Biochemist: The target is a DUF1871 domain-containing protein from Planctomycetia, possibly just one domain of it: MADLYEVVREAVHTKWDPIGIGESALELGEYDSYVSGLCNLLRSNPSEVEVFGYLWIVETDSLGLMGNRQATEQFAKWLRELVST

The starting binder is a nanobody, numbered sequentially along its chain: DVQLVESGGGLVHPGGSLRLSCAASGRVSFILAMGWFRQAPGKDREFVAAIRIYVGKAYYADSVQGRFTISRDNDKNSVYLQMNSLKPEDTAVYYCAANTNGITLRDPSDADYWGRGTQVTVSS

Modelled complex:
């Protein structure tokens, strides 16, 4: 089973993929620039709302998308469960 | 596209021990919890033990608490169930299960992947 960076990187590209790139997203590394910051947040024992906030800024500000709140909330929950104690 | 393969089942006397293994292959990185369920003849499949893969926290059914220990080896993509002080009522087919959608693995509906099962028989 992979370390935190590797599982988060794969999940951002294949479970979340807010642009909707599909199968090639992981190989292209489209979201790679956000993975380290997300991992740092996840290591800080964040609330689900804090994880959502990070993802929402990536989606709507960095990527310029309208945002899919339900999908991003579901992904934030999944990430929080990945690291929760 | 996760495959789970159990091993280590067998026949033991009451008070004996067995160690079950479950190896995961395929897209294993998304497994959040792995564990064991069991099904005795004529009964529903019931929760035995589970472990959260990335934080290592284990949890158990009341009926096995203190006798069974679940552990993980993330390098081998495997979990183990050490079963001590076995009783005839532990006789069942033991199934490995995995949840890639959440950390809860207490009801059969929580699992999205299952192994084929391994028979454990505790008999005098």
């Amino acid at each position: 089973m992979a370390d935190l960076y590797e599982v988060v990187r794969e999940a951002v590209h294949t479970k979340w993929d807010p642009i909707g790139i599909g199968e090639s997203a992981l190989e292209l590394g489209e979201y790679d620039s956000y993975v380290s910051g997300l991992c740092n947040l996840l290591r800080s024992n964040p609330s689900e709302v804090e994880v959502f906030g990070y993802l929402w800024i990536v989606e709507t500000d960095s990527l310029g998308l309208m945002g899919n709140r339900q999908a991003t909330e579901q992904f934030a929950k999944w990430l929080r469960e990945l690291v929760s104690t | 596209d996760v495959q789970l393969v159990e091993s280590g089942g067998g026949l033991v006397h009451p008070g004996g021990s067995l160690r079950l293994s479950c190896a995961a292959s395929g897209r294993v990185s998304f497994i959040l919890a792995m564990g064991w369920f069991r099904q005795a003849p004529g009964k529903d499949r019931e929760f035995v033990a589970a472990i959260r893969i990335y934080v290592g926290k284990a949890y158990y059914a009341d009926s096995v608490q203190g006798r069974f220990t679940i552990s993980r080896d993330n390098d081998k993509n495997s979990v183990y169930l050490q079963m001590n002080s076995l009783k005839p009522e532990d006789t069942a087919v033991y199934y490995c299960a995995a949840n890639t959608n959440g950390i809860t693995l207490r009801d059969p509906s929580d699992a999205d992947y299952w192994g084929r099962g391994t028979q454990v028989t505790v008999s005098s």

Where do they meet?

Structural biologist: On target helices bearing V7, E10, A11, K15, W78, E81 and L82, and at the chain ends around M1 and T85. All three binder CDRs take part, while framework N74 and N77 hold target M1. Structures and outcomes alike are predictions, untested by experiment.

Biochemist: We begin with R52->G in CDR2 and N101->T in CDR3. Binder R52 hydrogen-bonds to target S84 and T85, while N101 grazes K15, W78 and E81. What happens?

Structural biologist: The calculation strongly disfavors the pair and finds no reliable pose. Losing the arginine's bonds could explain it, but this round cannot separate the mutations.

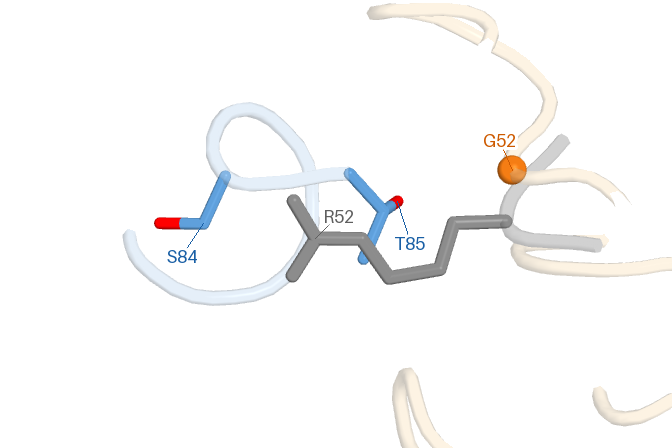
R52->G near target S84 and T85, with old side chains gray, new ones orange and target residues blue. Throughout, dashed lines are the polar contacts of just the one model drawn; some don't hold up in repeat predictions, and the text doesn't count them.

Biochemist: And R52->G alone?

Structural biologist: Also strongly disfavored, again without a dependable pose. Glycine has no side chain to reach the target's C-terminus, so that polar link probably anchors the binder.

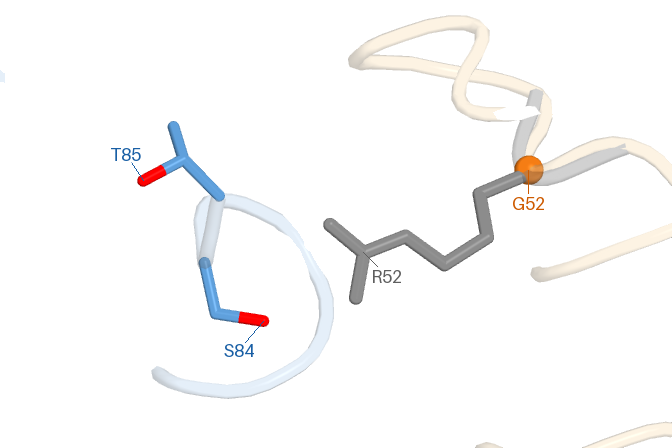
R52->G near target S84 and T85, with the variant laid onto the earlier pose.

Biochemist: Next comes R52->K with G102->P, where the CDR3 glycine only brushes target E81.

Structural biologist: This is favored and becomes the reference. K52 forms a salt bridge with target E81 and hydrogen-bonds to S84 and the E81 backbone. P102 rests against target K77, W78 and E81, and may stiffen the loop. Either mutation could contribute.

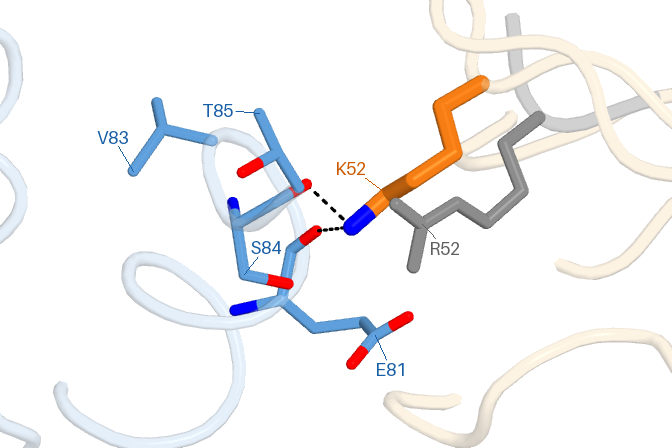
R52->K with target E81, V83, S84 and T85.

Biochemist: What about L32->F and T100->Y? In CDR1, L32 lies against target W78, E81 and L82, and the backbone of CDR3's T100 bonds to W78.

Structural biologist: They are heavily disfavored, with no trustworthy pose. The added rings may crowd the surface around target W78.

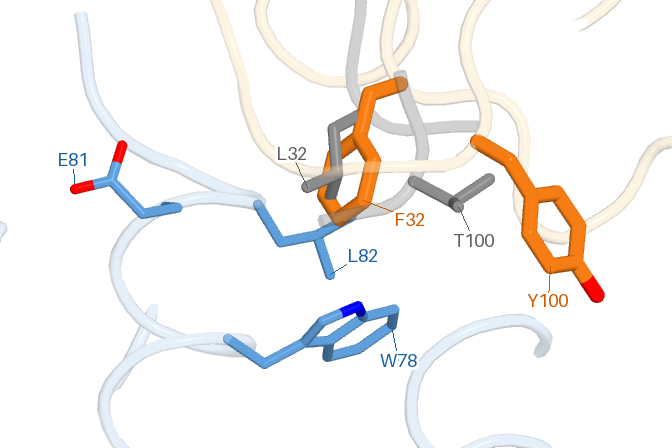
L32->F and T100->Y with target W78, E81 and L82.

Biochemist: Now S29->N, F30->L and L32->F, all in CDR1. S29 hydrogen-bonds to target E10, and F30 covers V7, E10, A11, K15 and W78.

Structural biologist: The calculation strongly disfavors the set and cannot place the binder with confidence. Shrinking one hydrophobic side chain while enlarging its neighbor may spoil the fit, though N29 could matter too.

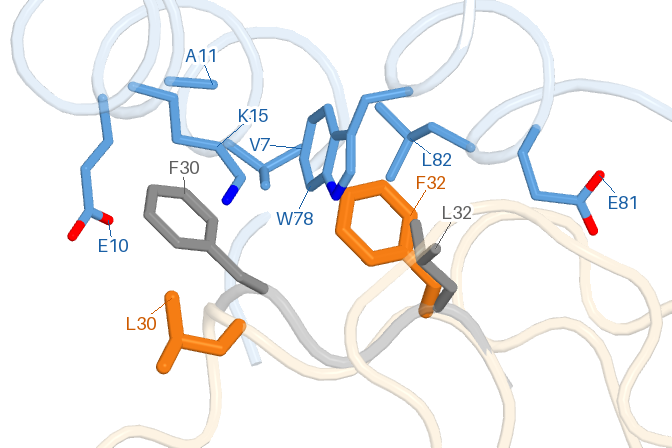
F30->L and L32->F, laid onto the earlier pose, with target V7, E10, A11, K15, W78, E81 and L82.

Biochemist: Suppose F30->I comes with I103->Y, at a CDR3 residue that skims target E81?

Structural biologist: That is strongly disfavored, and no convincing pose emerges. Isoleucine may not cover the patch as a flat ring does, but the tyrosine's part is unknown.

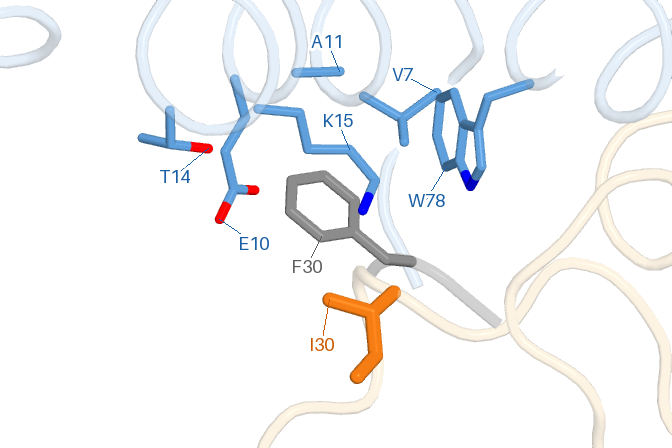
F30->I, laid onto the earlier pose, with target V7, E10, A11, T14, K15 and W78.

Biochemist: How does K57->S fare? That CDR2 lysine hardly reaches target T85.

Structural biologist: The calculation favors it, so S57 joins the reference. The serine sits against target T85 and hydrogen-bonds to its backbone. A shorter polar side chain seems to suit this spot better than a long, flexible lysine.

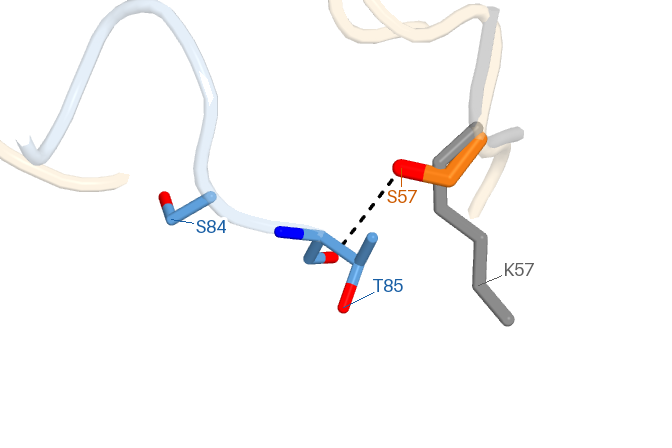
K57->S with target S84 and T85.

Biochemist: Then L32->S, I53->V and T104->R. L32 occupies the target's W78 and L82 patch, CDR2's I53 touches M1, and CDR3's T104 grazes E81.

Structural biologist: Together they are strongly disfavored. V53 still touches target M1 and R104 bonds to the T85 backbone, but S32 scarcely reaches L82. Binder K52 loses its salt bridge and T100 its bond to W78. Serine probably leaves the hydrophobic patch underfilled.

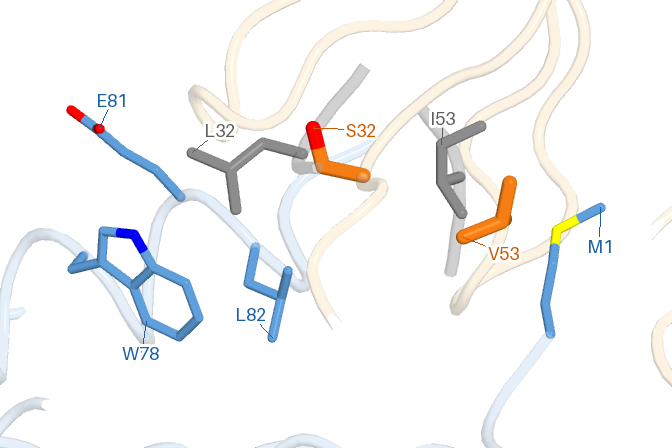
L32->S and I53->V with target M1, W78, E81 and L82.

Biochemist: What if K52->R restores the arginine? The lysine currently engages target E81 and S84.

Structural biologist: The reversal is disfavored. Arginine keeps the salt bridge and a bond to the S84 backbone, but loses those to the E81 backbone and S84 side chain. Lysine's compact tip apparently fits better, so charge alone is not the whole story.

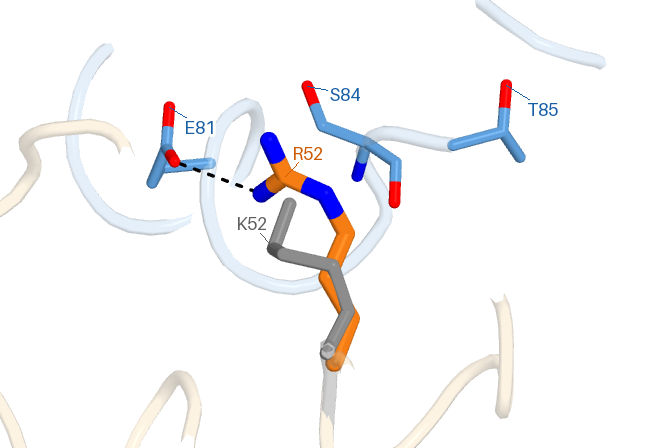
K52->R with target E81, S84 and T85.

Biochemist: Consider V28->L, Y54->S and T104->V. CDR1's V28 brushes target M1, CDR2's Y54 lies across D3, V7 and L82, and T104 grazes E81.

Structural biologist: The calculation disfavors them by a wide margin, and the pose moves. L28 meets target M1, S54 contacts only L4, and V104 has no stable partner. Binder S29 loses target E10, while F30 leaves V7 and A11. Removing the tyrosine ring plausibly unseats neighboring CDR1.

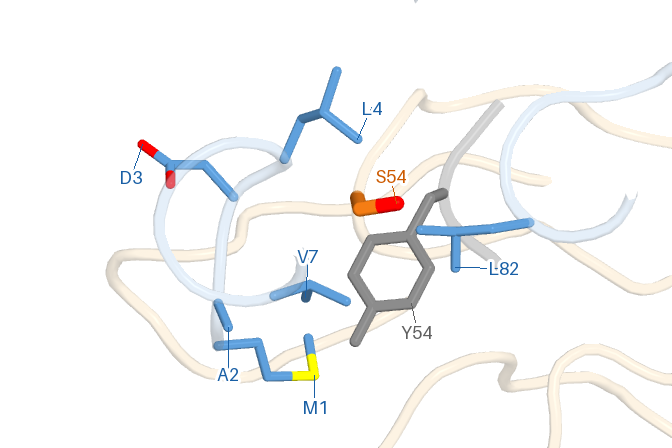
Y54->S with target M1, A2, D3, L4, V7 and L82.

Biochemist: And I31->F with P102->Y? CDR1's I31 just reaches target M1, while P102 rests on K77, W78 and E81.

Structural biologist: Strongly disfavored. F31 finds no lasting contact, and Y102 retains only target K77. Proline's small, rigid ring may nestle against the helix where tyrosine cannot.

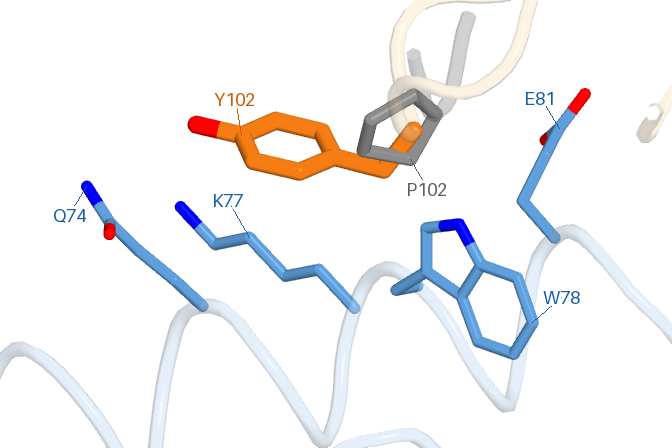
P102->Y with target Q74, K77, W78 and E81.

Biochemist: Next are L32->W and Y54->F, at residues that both touch target L82.

Structural biologist: This pair is heavily disfavored and yields no credible pose. Tryptophan may be too bulky, though I cannot exclude a role for the lost tyrosine hydroxyl.

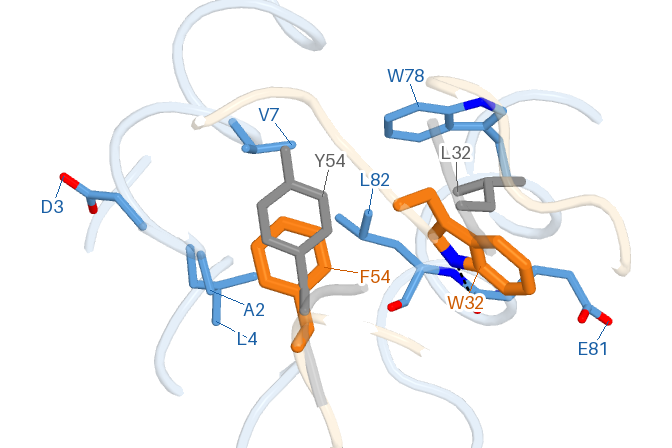
L32->W and Y54->F with target A2, D3, L4, V7, W78, E81 and L82.

Biochemist: What of F30->Q and L32->Y, where both old residues contact target W78?

Structural biologist: The calculation strongly disfavors them, leaving the placement uncertain. Glutamine puts a polar group on a largely hydrophobic patch, and tyrosine may crowd the space beside it.

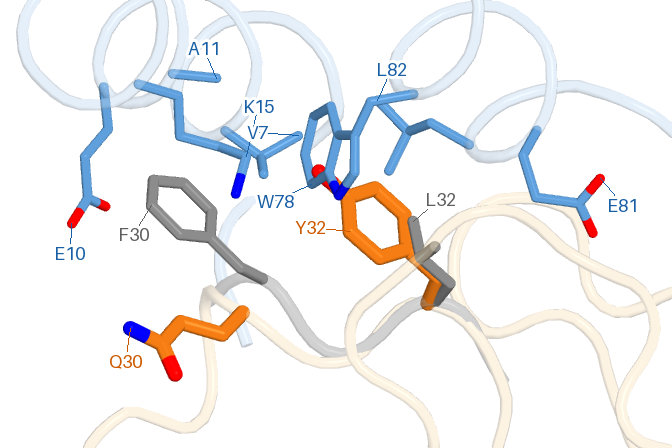
F30->Q and L32->Y, laid onto the earlier pose, with target V7, E10, A11, K15, W78, E81 and L82.

Biochemist: Take F30->L, L32->S and I103->S, changing those same W78 partners and a residue at the fringe of target E81.

Structural biologist: They are strongly disfavored. L30 keeps only target E10 and A11, S32 hardly meets L82, and S103 stays peripheral. Binder Y59 gains a bond to the target T85 backbone, which apparently cannot offset CDR1 leaving W78.

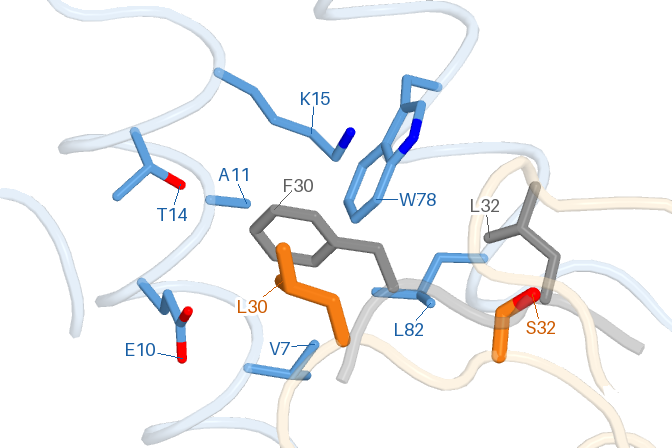
F30->L and L32->S with target V7, E10, A11, T14, K15, W78 and L82.

Biochemist: Now L32->I, S57->H and T104->R. L32 contacts target W78, E81 and L82, S57 bonds to T85, and T104 skims E81.

Structural biologist: The combination is favored and becomes the reference. I32 and H57 preserve their predecessors' contacts, R104 adds a hydrogen bond to the target T85 backbone, and binder Y54 gains L4. Arginine may suit the negatively charged C-terminus, but it also appeared in a disfavored round, and no mutation is isolated here.

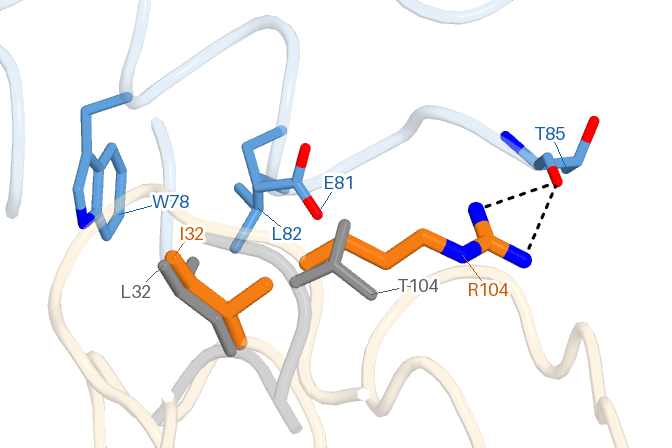
L32->I and T104->R with target W78, E81, L82 and T85.

Biochemist: How about Y54->L, V55->S and R104->P? Y54 spans target A2, D3, L4, V7 and L82, its neighbor V55 touches V83, and R104 bonds to T85.

Structural biologist: The calculation strongly disfavors that. L54 gives up target D3 and V7, S55 leaves V83, and P104 touches E81 instead of T85. Binder H57 also loses its T85 bond, and F30 loses V7. Both ends of the target chain seem less well held.

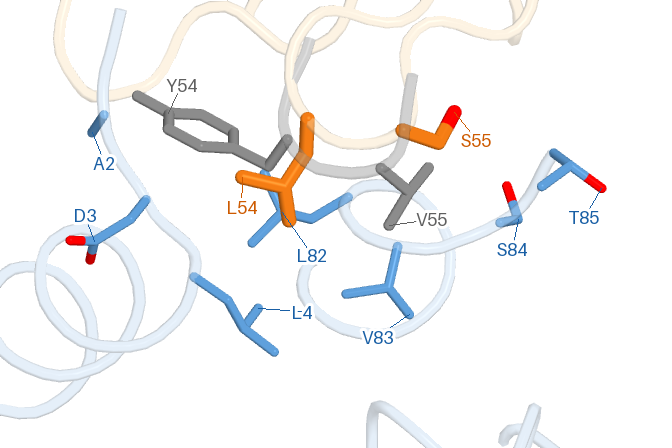
Y54->L and V55->S with target A2, D3, L4, L82, V83, S84 and T85.

Biochemist: And I32->H with H57->L? I32 sits on target W78, E81 and L82, and H57 bonds to T85.

Structural biologist: They are disfavored by a large margin. H32 only grazes target E81 and L82, while L57 touches T85 without a hydrogen bond. Binder K52's salt bridge and T100's bond to W78 disappear. Each side chain probably has the wrong polarity for its surroundings.

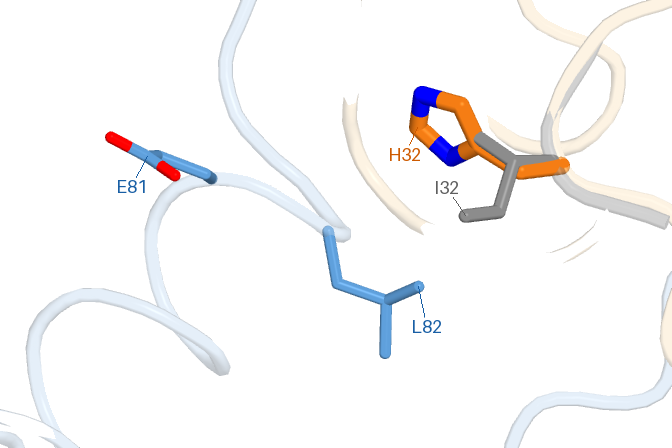
I32->H near target E81 and L82, with the old binder laid onto the new pose.

Biochemist: Which design comes out best overall?

Structural biologist: The one carrying L32->I, R52->K, K57->H, G102->P and T104->R. It is strongly favored over the start, with a confidently predicted interface. Its sequence is: DVQLVESGGGLVHPGGSLRLSCAASGRVSFIIAMGWFRQAPGKDREFVAAIKIYVGHAYYADSVQGRFTISRDNDKNSVYLQMNSLKPEDTAVYYCAANTNPIRLRDPSDADYWGRGTQVTVSS

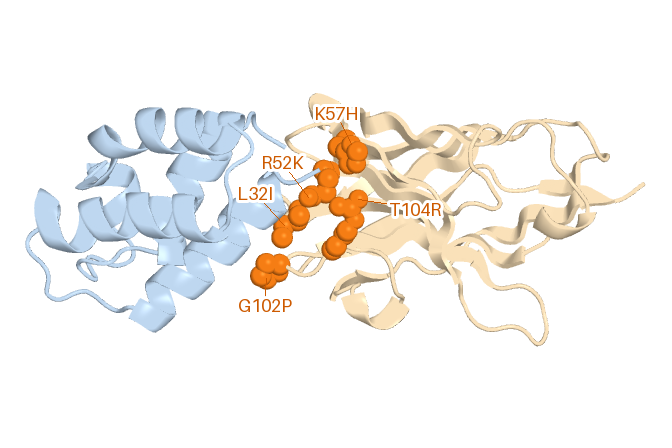
The final complex, with the target pale blue, the binder pale orange and side chains that differ from the start as orange spheres.

Biochemist: So what does this target want from a binder?

Structural biologist: The predictions favor hydrophobic cover on the helices and polar bonds at the C-terminus. For the former, that means aromatic F30 and Y54 near target V7, a medium aliphatic residue at binder 32 against W78 and L82, and compact P102 beside W78. For the latter, it means lysine at binder 52 for target E81 and S84, with hydrogen-bond donors at 57 and 104 for T85. The best design also retains binder S29 on target E10, T100 on W78, and I53, N74 and N77 around M1.

The calculation argues against glycine at binder 52 and prefers lysine to arginine there. It also disfavors designs that remove the rings at 30 or 54, or put aromatic or polar residues at 32, though those warnings rest on combined mutations.